The target is a protein of the glyoxalase/bleomycin resistance/dioxygenase superfamily from Mycobacteriaceae. The site is a helix running from charged residues into a patch of alanines, together with the stretch of chain after it and an aspartate on another helix.

Target sequence: MSVNHVGITVPDIAAAIDWYRDVFGFECVMGPRTLEPGPAGELPPGLDARFGQARMAGLQTANGVGVELFEFIDPVTDPPPEVPVEYTRRGTWHLCLTVSDVERQTRSVAAAGGRVITAPRRVVSGRPWTMSYLTDPWGTVIELMSHDYTDIFTHWPTETGAHS

Starting design, a 74-residue minibinder: SFRPGMTKEEFAEELAKWLKELAKEDGFPKEKLAGLPDDNLKYLIRAFMEETGNKFSEEEIDEIVELLREALKR

Predicted starting complex, target first:
Amino acid sequence: MSVNHVGITVPDIAAAIDWYRDVFGFECVMGPRTLEPGPAGELPPGLDARFGQARMAGLQTANGVGVELFEFIDPVTDPPPEVPVEYTRRGTWHLCLTVSDVERQTRSVAAAGGRVITAPRRVVSGRPWTMSYLTDPWGTVIELMSHDYTDIFTHWPTETGAHS
Amino acid sequence: SFRPGMTKEEFAEELAKWLKELAKEDGFPKEKLAGLPDDNLKYLIRAFMEETGNKFSEEEIDEIVELLREALKR
């Protein structure tokens, strides 16, 4: 089994489609489309009686994993948290993208109105792996890494190597 | 192009040119660059100071933010 997609709530789906295309090259392959309850009040899957209206779009990443964007019009969504990263609330708090050039991609995020949280740095001393933490303009936390997850974490240095 | 020992004005002009080219390559409107928050512009300034061997004080970085913003509007 594999990760099929992740969902991201955004306040403006047209702006978000453009931003993720411009910054990460994600192609919009579905929508944007309006979601509403059916004529008899049937709710879309996963939504409850608070729901009145949203727009959604499906983006495709380079390896075919999806990013689904949702703009909830009714109910309106909360603003991004005051803190740059809200990790004290249980659940997903970031996603990570493999990019060929962490420095360049972090500059692209900053130039496109995202927020840099952790400037590009090595993941661990003595290895060529680099990372950064940032947000999109609306508060979604994104990590960048220079190498795929398994390339890094199946070769993780021993305790003694981690200190060099 | 960038070189070590640039003035604040020269550095801001070259960075503005580089950012406009980045916007063109990425396909987003360069007209939005001047409206970036100060923190975004400062990140970019510091990244290029380190990469290009230019050194500026914190006070000078604040001045470069304003110079950069003006150059981006042109």

All structures here, and all gains and losses in binding, are computational estimates rather than measurements.

Mutations are always in the binder, while D22 and all residues numbered above 100 belong to the target. At the start, binder E25 and D26 form salt bridges with target R104, and D26 also hydrogen-bonds to S108. Binder W18, Y43, L44 and F48 surround R107, which pairs with E51. Binder F28, L33, L36 and L44 cover the alanine patch, A110 to A112, and N40 hydrogen-bonds to the target backbone. Each variant is made from, and compared with, the best design so far, called the parent sequence.

With E25M+L33V, the binder is predicted to end up binding worse. M25 lies against target D22 instead of pairing with R104, and the shorter V33 hardly reaches A111. D26 also loses its bonds to R104 and S108. New contacts from W18 and L19 to A111 apparently do not compensate.

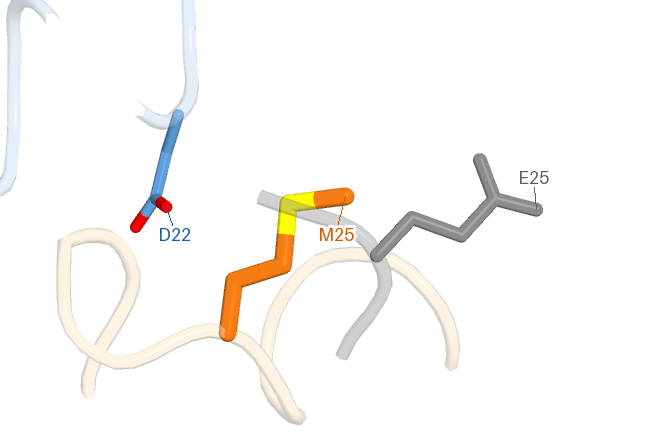
E25M near target D22, with the old binder laid onto the new pose, the old side chain in gray, the new one in orange and the target residue in blue. Only one of the repeated predictions is pictured each time, with dashes for its possible hydrogen bonds; the text goes by what most predictions agree on, which may be fewer bonds.

Relative to the parent sequence, F28H seems to favor complex formation in the model. Phenylalanine rests against target D22, A111 and A112; histidine gives up A111 but adds a hydrogen bond to D22. A ring that can donate a hydrogen bond plausibly suits a neighboring carboxylate better than a nonpolar one. Meanwhile, binder L22 gains contact with R107 as Y43 loses it. F28H is carried forward.

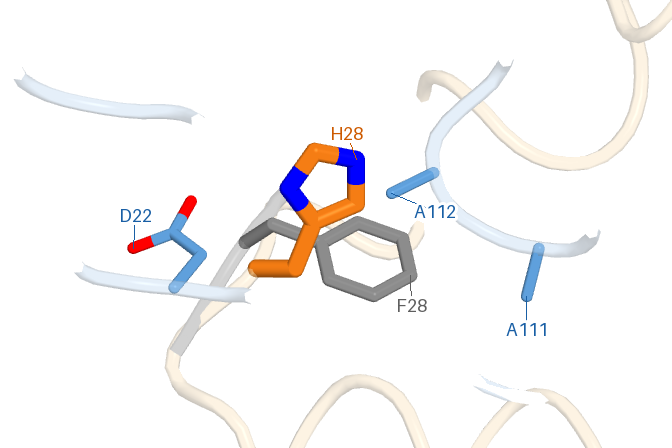
F28H beside target D22, A111 and A112.

Predicted binding under L22Q+F48D is impaired. Both original side chains lie against R107, whereas Q22 hydrogen-bonds to R104 and D48 finds no lasting partner. Arginine has a hydrocarbon stem as well as a charge, and stripping away its nonpolar cover may be the cost here.

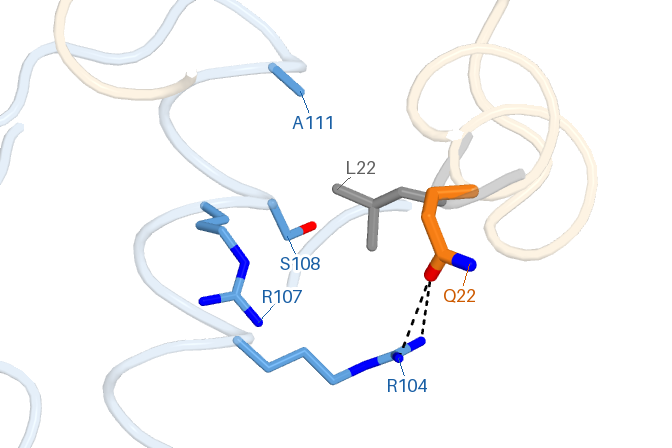
L22Q with target R104, R107, S108 and A111.

After L33M, the computed affinity is lower. Leucine sits against A111, but methionine only grazes it, perhaps because a flexible, unbranched chain fits less snugly. The H28 hydrogen bond to target D22 and the L22 contact with R107 also disappear, although Y43 and L44 gain contacts.

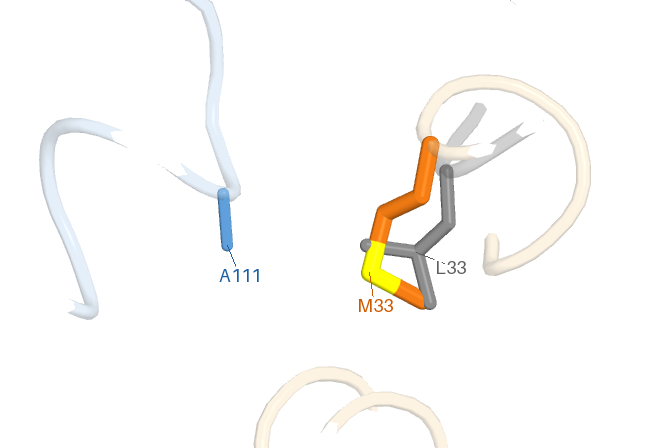
L33M beside target A111.

The L36W variant, modelled with the target, is seemingly a much weaker binder. L36 normally reaches from a loop to A111. With tryptophan, no reliable binding arrangement emerges, so there are no new contacts to interpret. The large ring may simply not fit against the alanine patch.

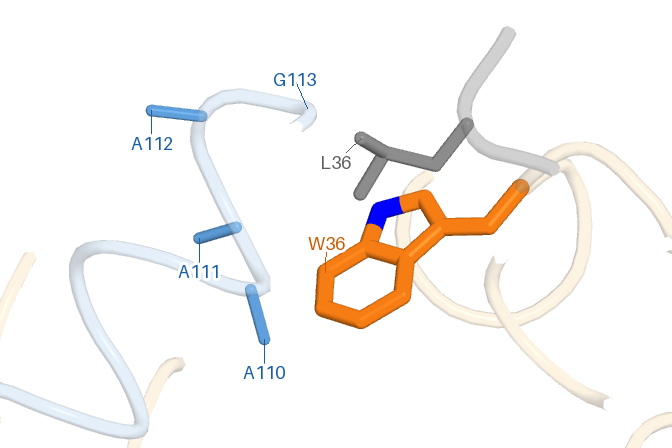
L36W with target A110, A111, A112 and G113.

The pair D26E+E51D underperforms the parent sequence in the prediction. The longer E26 keeps the hydrogen bond to S108 but loses the salt bridge to R104. The shorter D51 still pairs with R107 but sits near the like charge of E103. H28 also loses its hydrogen bond. Since both mutations conserve charge, side-chain reach appears to matter.

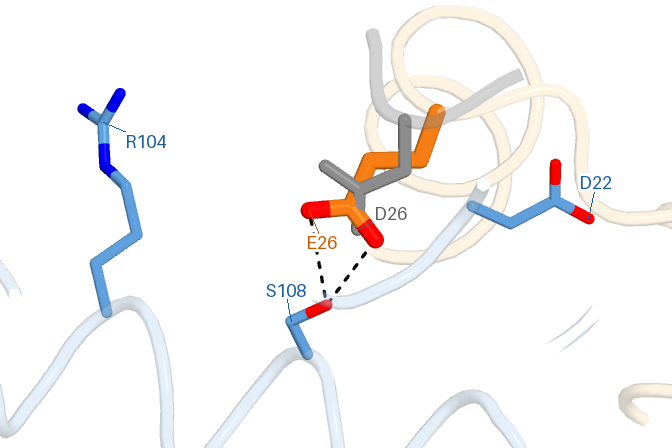
D26E with target D22, R104 and S108.

As for N40P, the binder is expected to bind far worse. N40, in helix 3, hydrogen-bonds to the backbone of A110 and G114, while proline merely leans on A110 and G113. Its inability to donate hydrogen bonds is a likely cause. L22 and L33 lose their contacts too, and a new salt bridge from binder D39 to R115 does not rescue the variant.

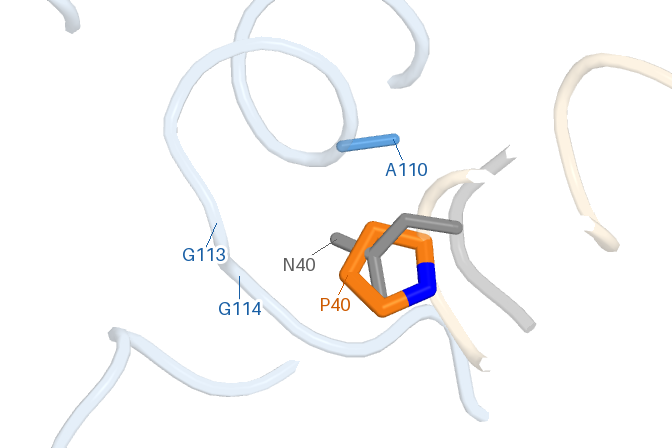
N40P beside target A110, G113 and G114.

Compared with the parent sequence, Y43L+F48W is predicted to strongly disfavor complex formation. In the parent, Y43 spreads across T106, A110, V116 and A119, and F48 rests on R107. The variant cannot be placed on the target with confidence. Leucine may cover too little surface, or tryptophan may crowd the arginine, but the two effects cannot be separated.

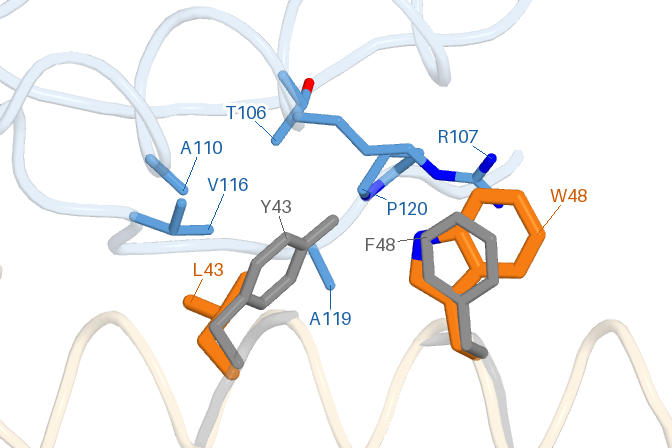
Y43L+F48W laid onto the earlier design's pose, with target T106, R107, A110, V116, A119 and P120.

Modelled binding under L36M+L44Y is severely impaired. The parent's L36 touches A111, and its L44 touches R107 and A110; the variant yields no trustworthy complex. A bulky tyrosine could be hard to accommodate against the target helix, though the methionine may contribute.

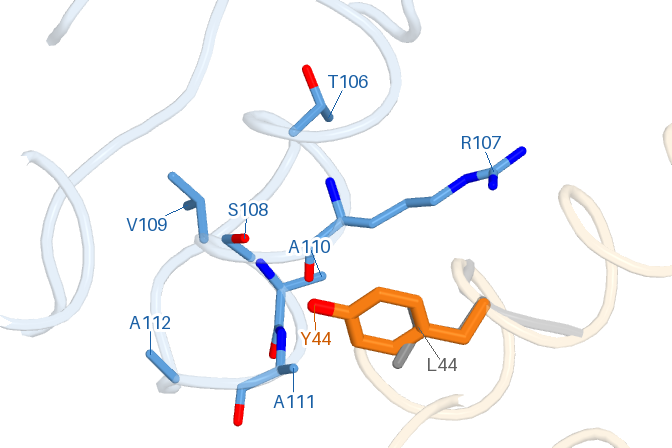
L44Y laid onto the earlier design's pose, with target T106 through A112.

After L22M+L33I, the predicted affinity is much lower. Binder position 22 shifts from R107 to S108, and I33 scarcely meets A111. W18, L19 and L44 all gain contact with A111, but E25 and D26 let go of R104, and D26 of S108. Extra nonpolar contact seems a poor exchange for this polar network.

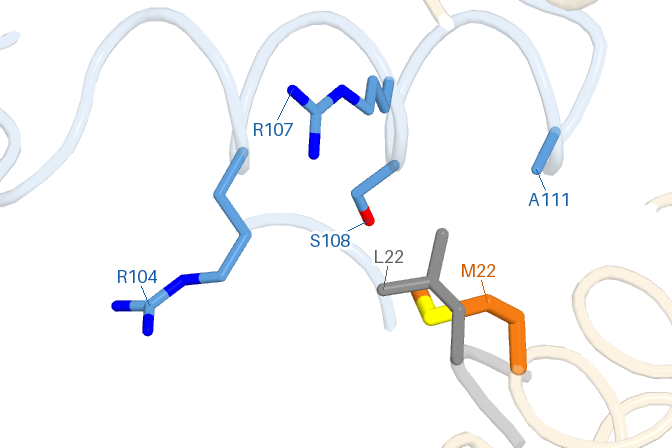
L22M with target R104, R107, S108 and A111.

In its modelled complex, the L22F+E25S variant appears to be a far weaker binder. F22 lies on S108 and A111 rather than R107, and the short, neutral S25 cannot keep the salt bridge to R104. The hydrogen bonds from D26 and H28 and the L33 contact vanish as well, suggesting a disturbance that spreads beyond helix 1.

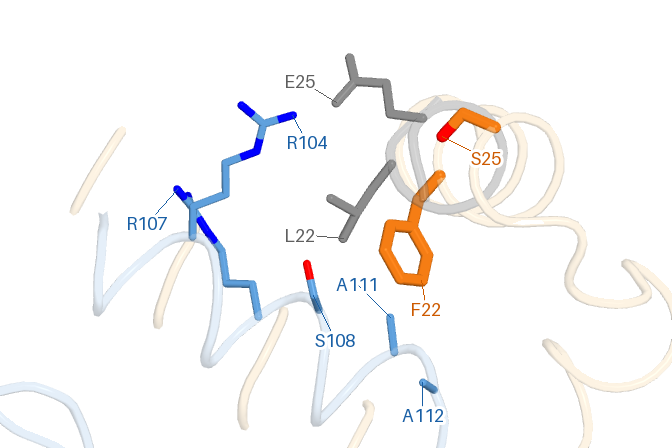
L22F+E25S with target R104, R107, S108, A111 and A112.

L22I falls far below the parent sequence in computed binding. Leucine rests against R107, whereas isoleucine makes no persistent target contact, and no other contact changes. The two are isomers, so this points to shape: branching next to the backbone may keep the side chain from reaching the arginine.

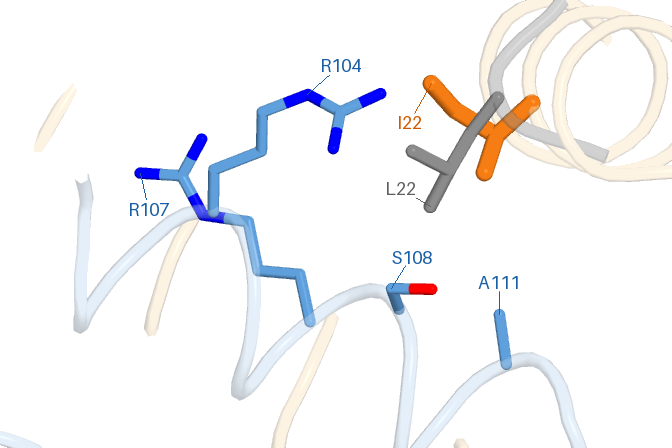
L22I with target R104, R107, S108 and A111.

With E25K+H28N, the binder is predicted to bind much worse. K25 replaces a partner for R104 with a like charge that only brushes it. N28 still touches target D22, but without histidine's hydrogen bond. F48 and E51 also lose their hold on R107, so the cost may be spread over several places.

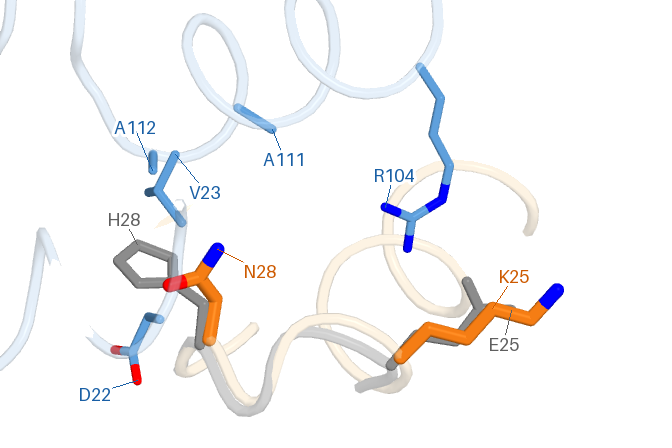
E25K+H28N with target D22, V23, R104, A111 and A112.

Relative to the parent sequence, D26N+L44M seems to disfavor the modelled complex. N26 keeps the hydrogen bond to S108 but has no charge to pair with R104. M44 retains R107 and A110 and adds A111, while L22 loses R107. The missing salt bridge is a reasonable suspect, as with D26E, although neither variant isolates it.

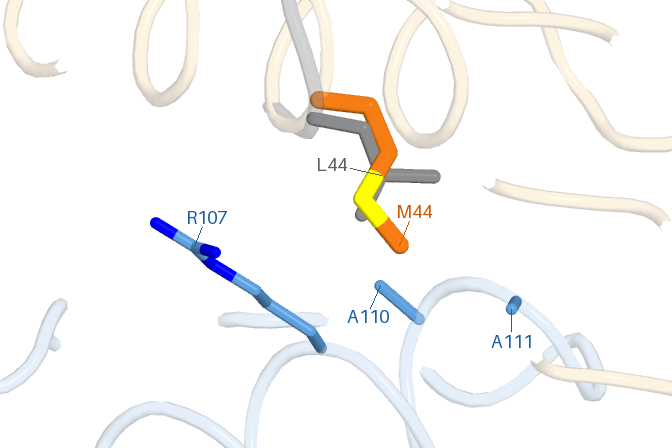
L44M beside target R107, A110 and A111.

Expected binding under P29L is greatly impaired. This loop proline only skims target D22, and leucine makes no stable contact, so direct contacts explain little. Elsewhere, E25 and D26 lose R104, and L22 loses R107. Proline's rigidity may help hold the end of helix 1 in position.

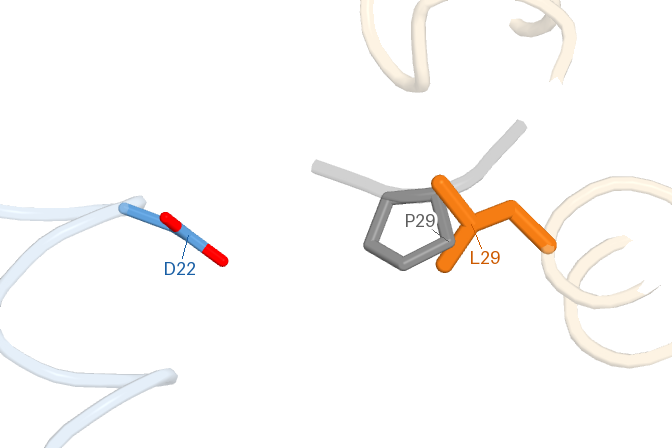
P29L near target D22.

After L44F, the computed affinity is far lower. Phenylalanine keeps leucine's contacts with R107 and A110 and adds A111. However, H28 switches its hydrogen bond from target D22 to S108, D26 loses S108, and L33 leaves A111. The larger ring probably gains its contact at its neighbors' expense.

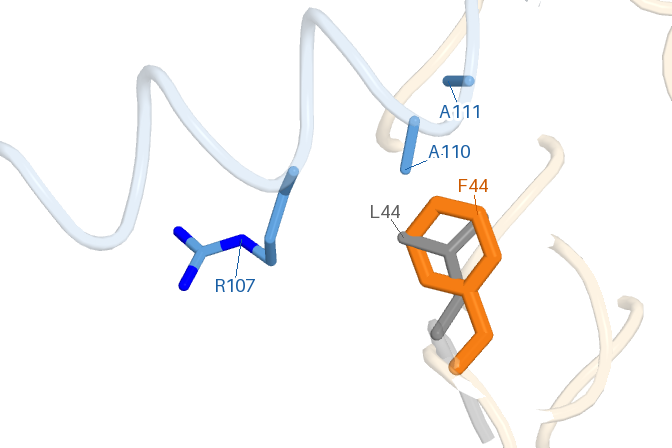
L44F beside target R107, A110 and A111.

The K30T+A47E variant, modelled with the target, is seemingly a stronger binder. Position 30, in helix 2, has no sustained target contact before or after. In helix 3, A47 hardly reaches R107, whereas E47 lies along it and forms a salt bridge. F48 and E51 give up R107, leaving E51 near the like charge of E103, and L44 gains A111. Glutamate at 47 may serve both the stem and the charge of the arginine, though a contribution from K30T cannot be excluded. Both mutations are kept.

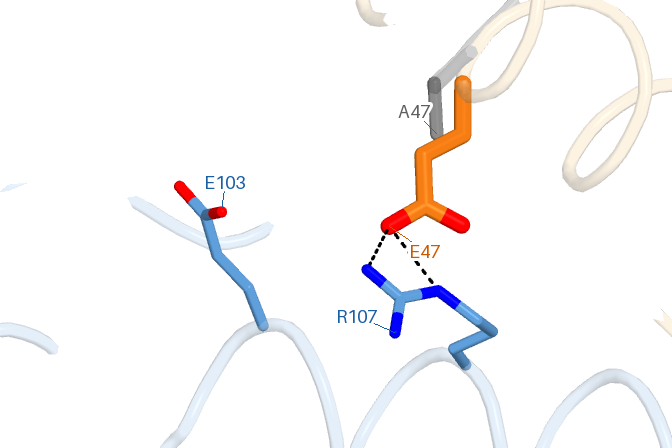
A47E with target E103 and R107.

The best design overall is therefore F28H+K30T+A47E. It is predicted to bind far better than the starting design, and its interface is modelled with confidence.

Final sequence: SFRPGMTKEEFAEELAKWLKELAKEDGHPTEKLAGLPDDNLKYLIREFMEETGNKFSEEEIDEIVELLREALKR

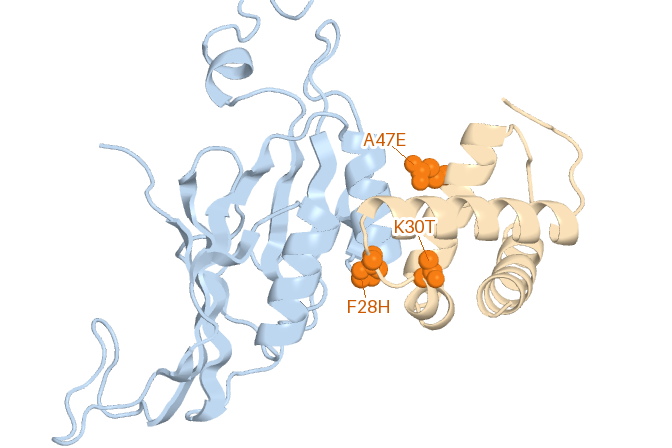
The whole final complex, with the target in pale blue, the binder in pale orange and the side chains changed by F28H+K30T+A47E as orange spheres.

The predictions favor a binder that meets the target's arginines with well-placed acids: E25 and D26 for R104, with D26 also reaching S108, and E47 for R107. Nonpolar cover for R107 comes from W18, L22 and L44. The alanine patch suits leucines at 33, 36 and 44, with the broad ring of Y43 alongside on T106, A110 and V116. Hydrogen-bond donors are favored at the edges, histidine at 28 for target D22 and asparagine at 40 for the backbone of A110 and G114, and proline is preferred at loop position 29.

The predictions disfavor aromatic bulk at 36 or 44, proline at 40, and combinations that remove or reverse the charges facing R104. Even conservative replacements of the leucines at 22 and 33 fare poorly, so side-chain shape and reach deserve as much attention as chemical class.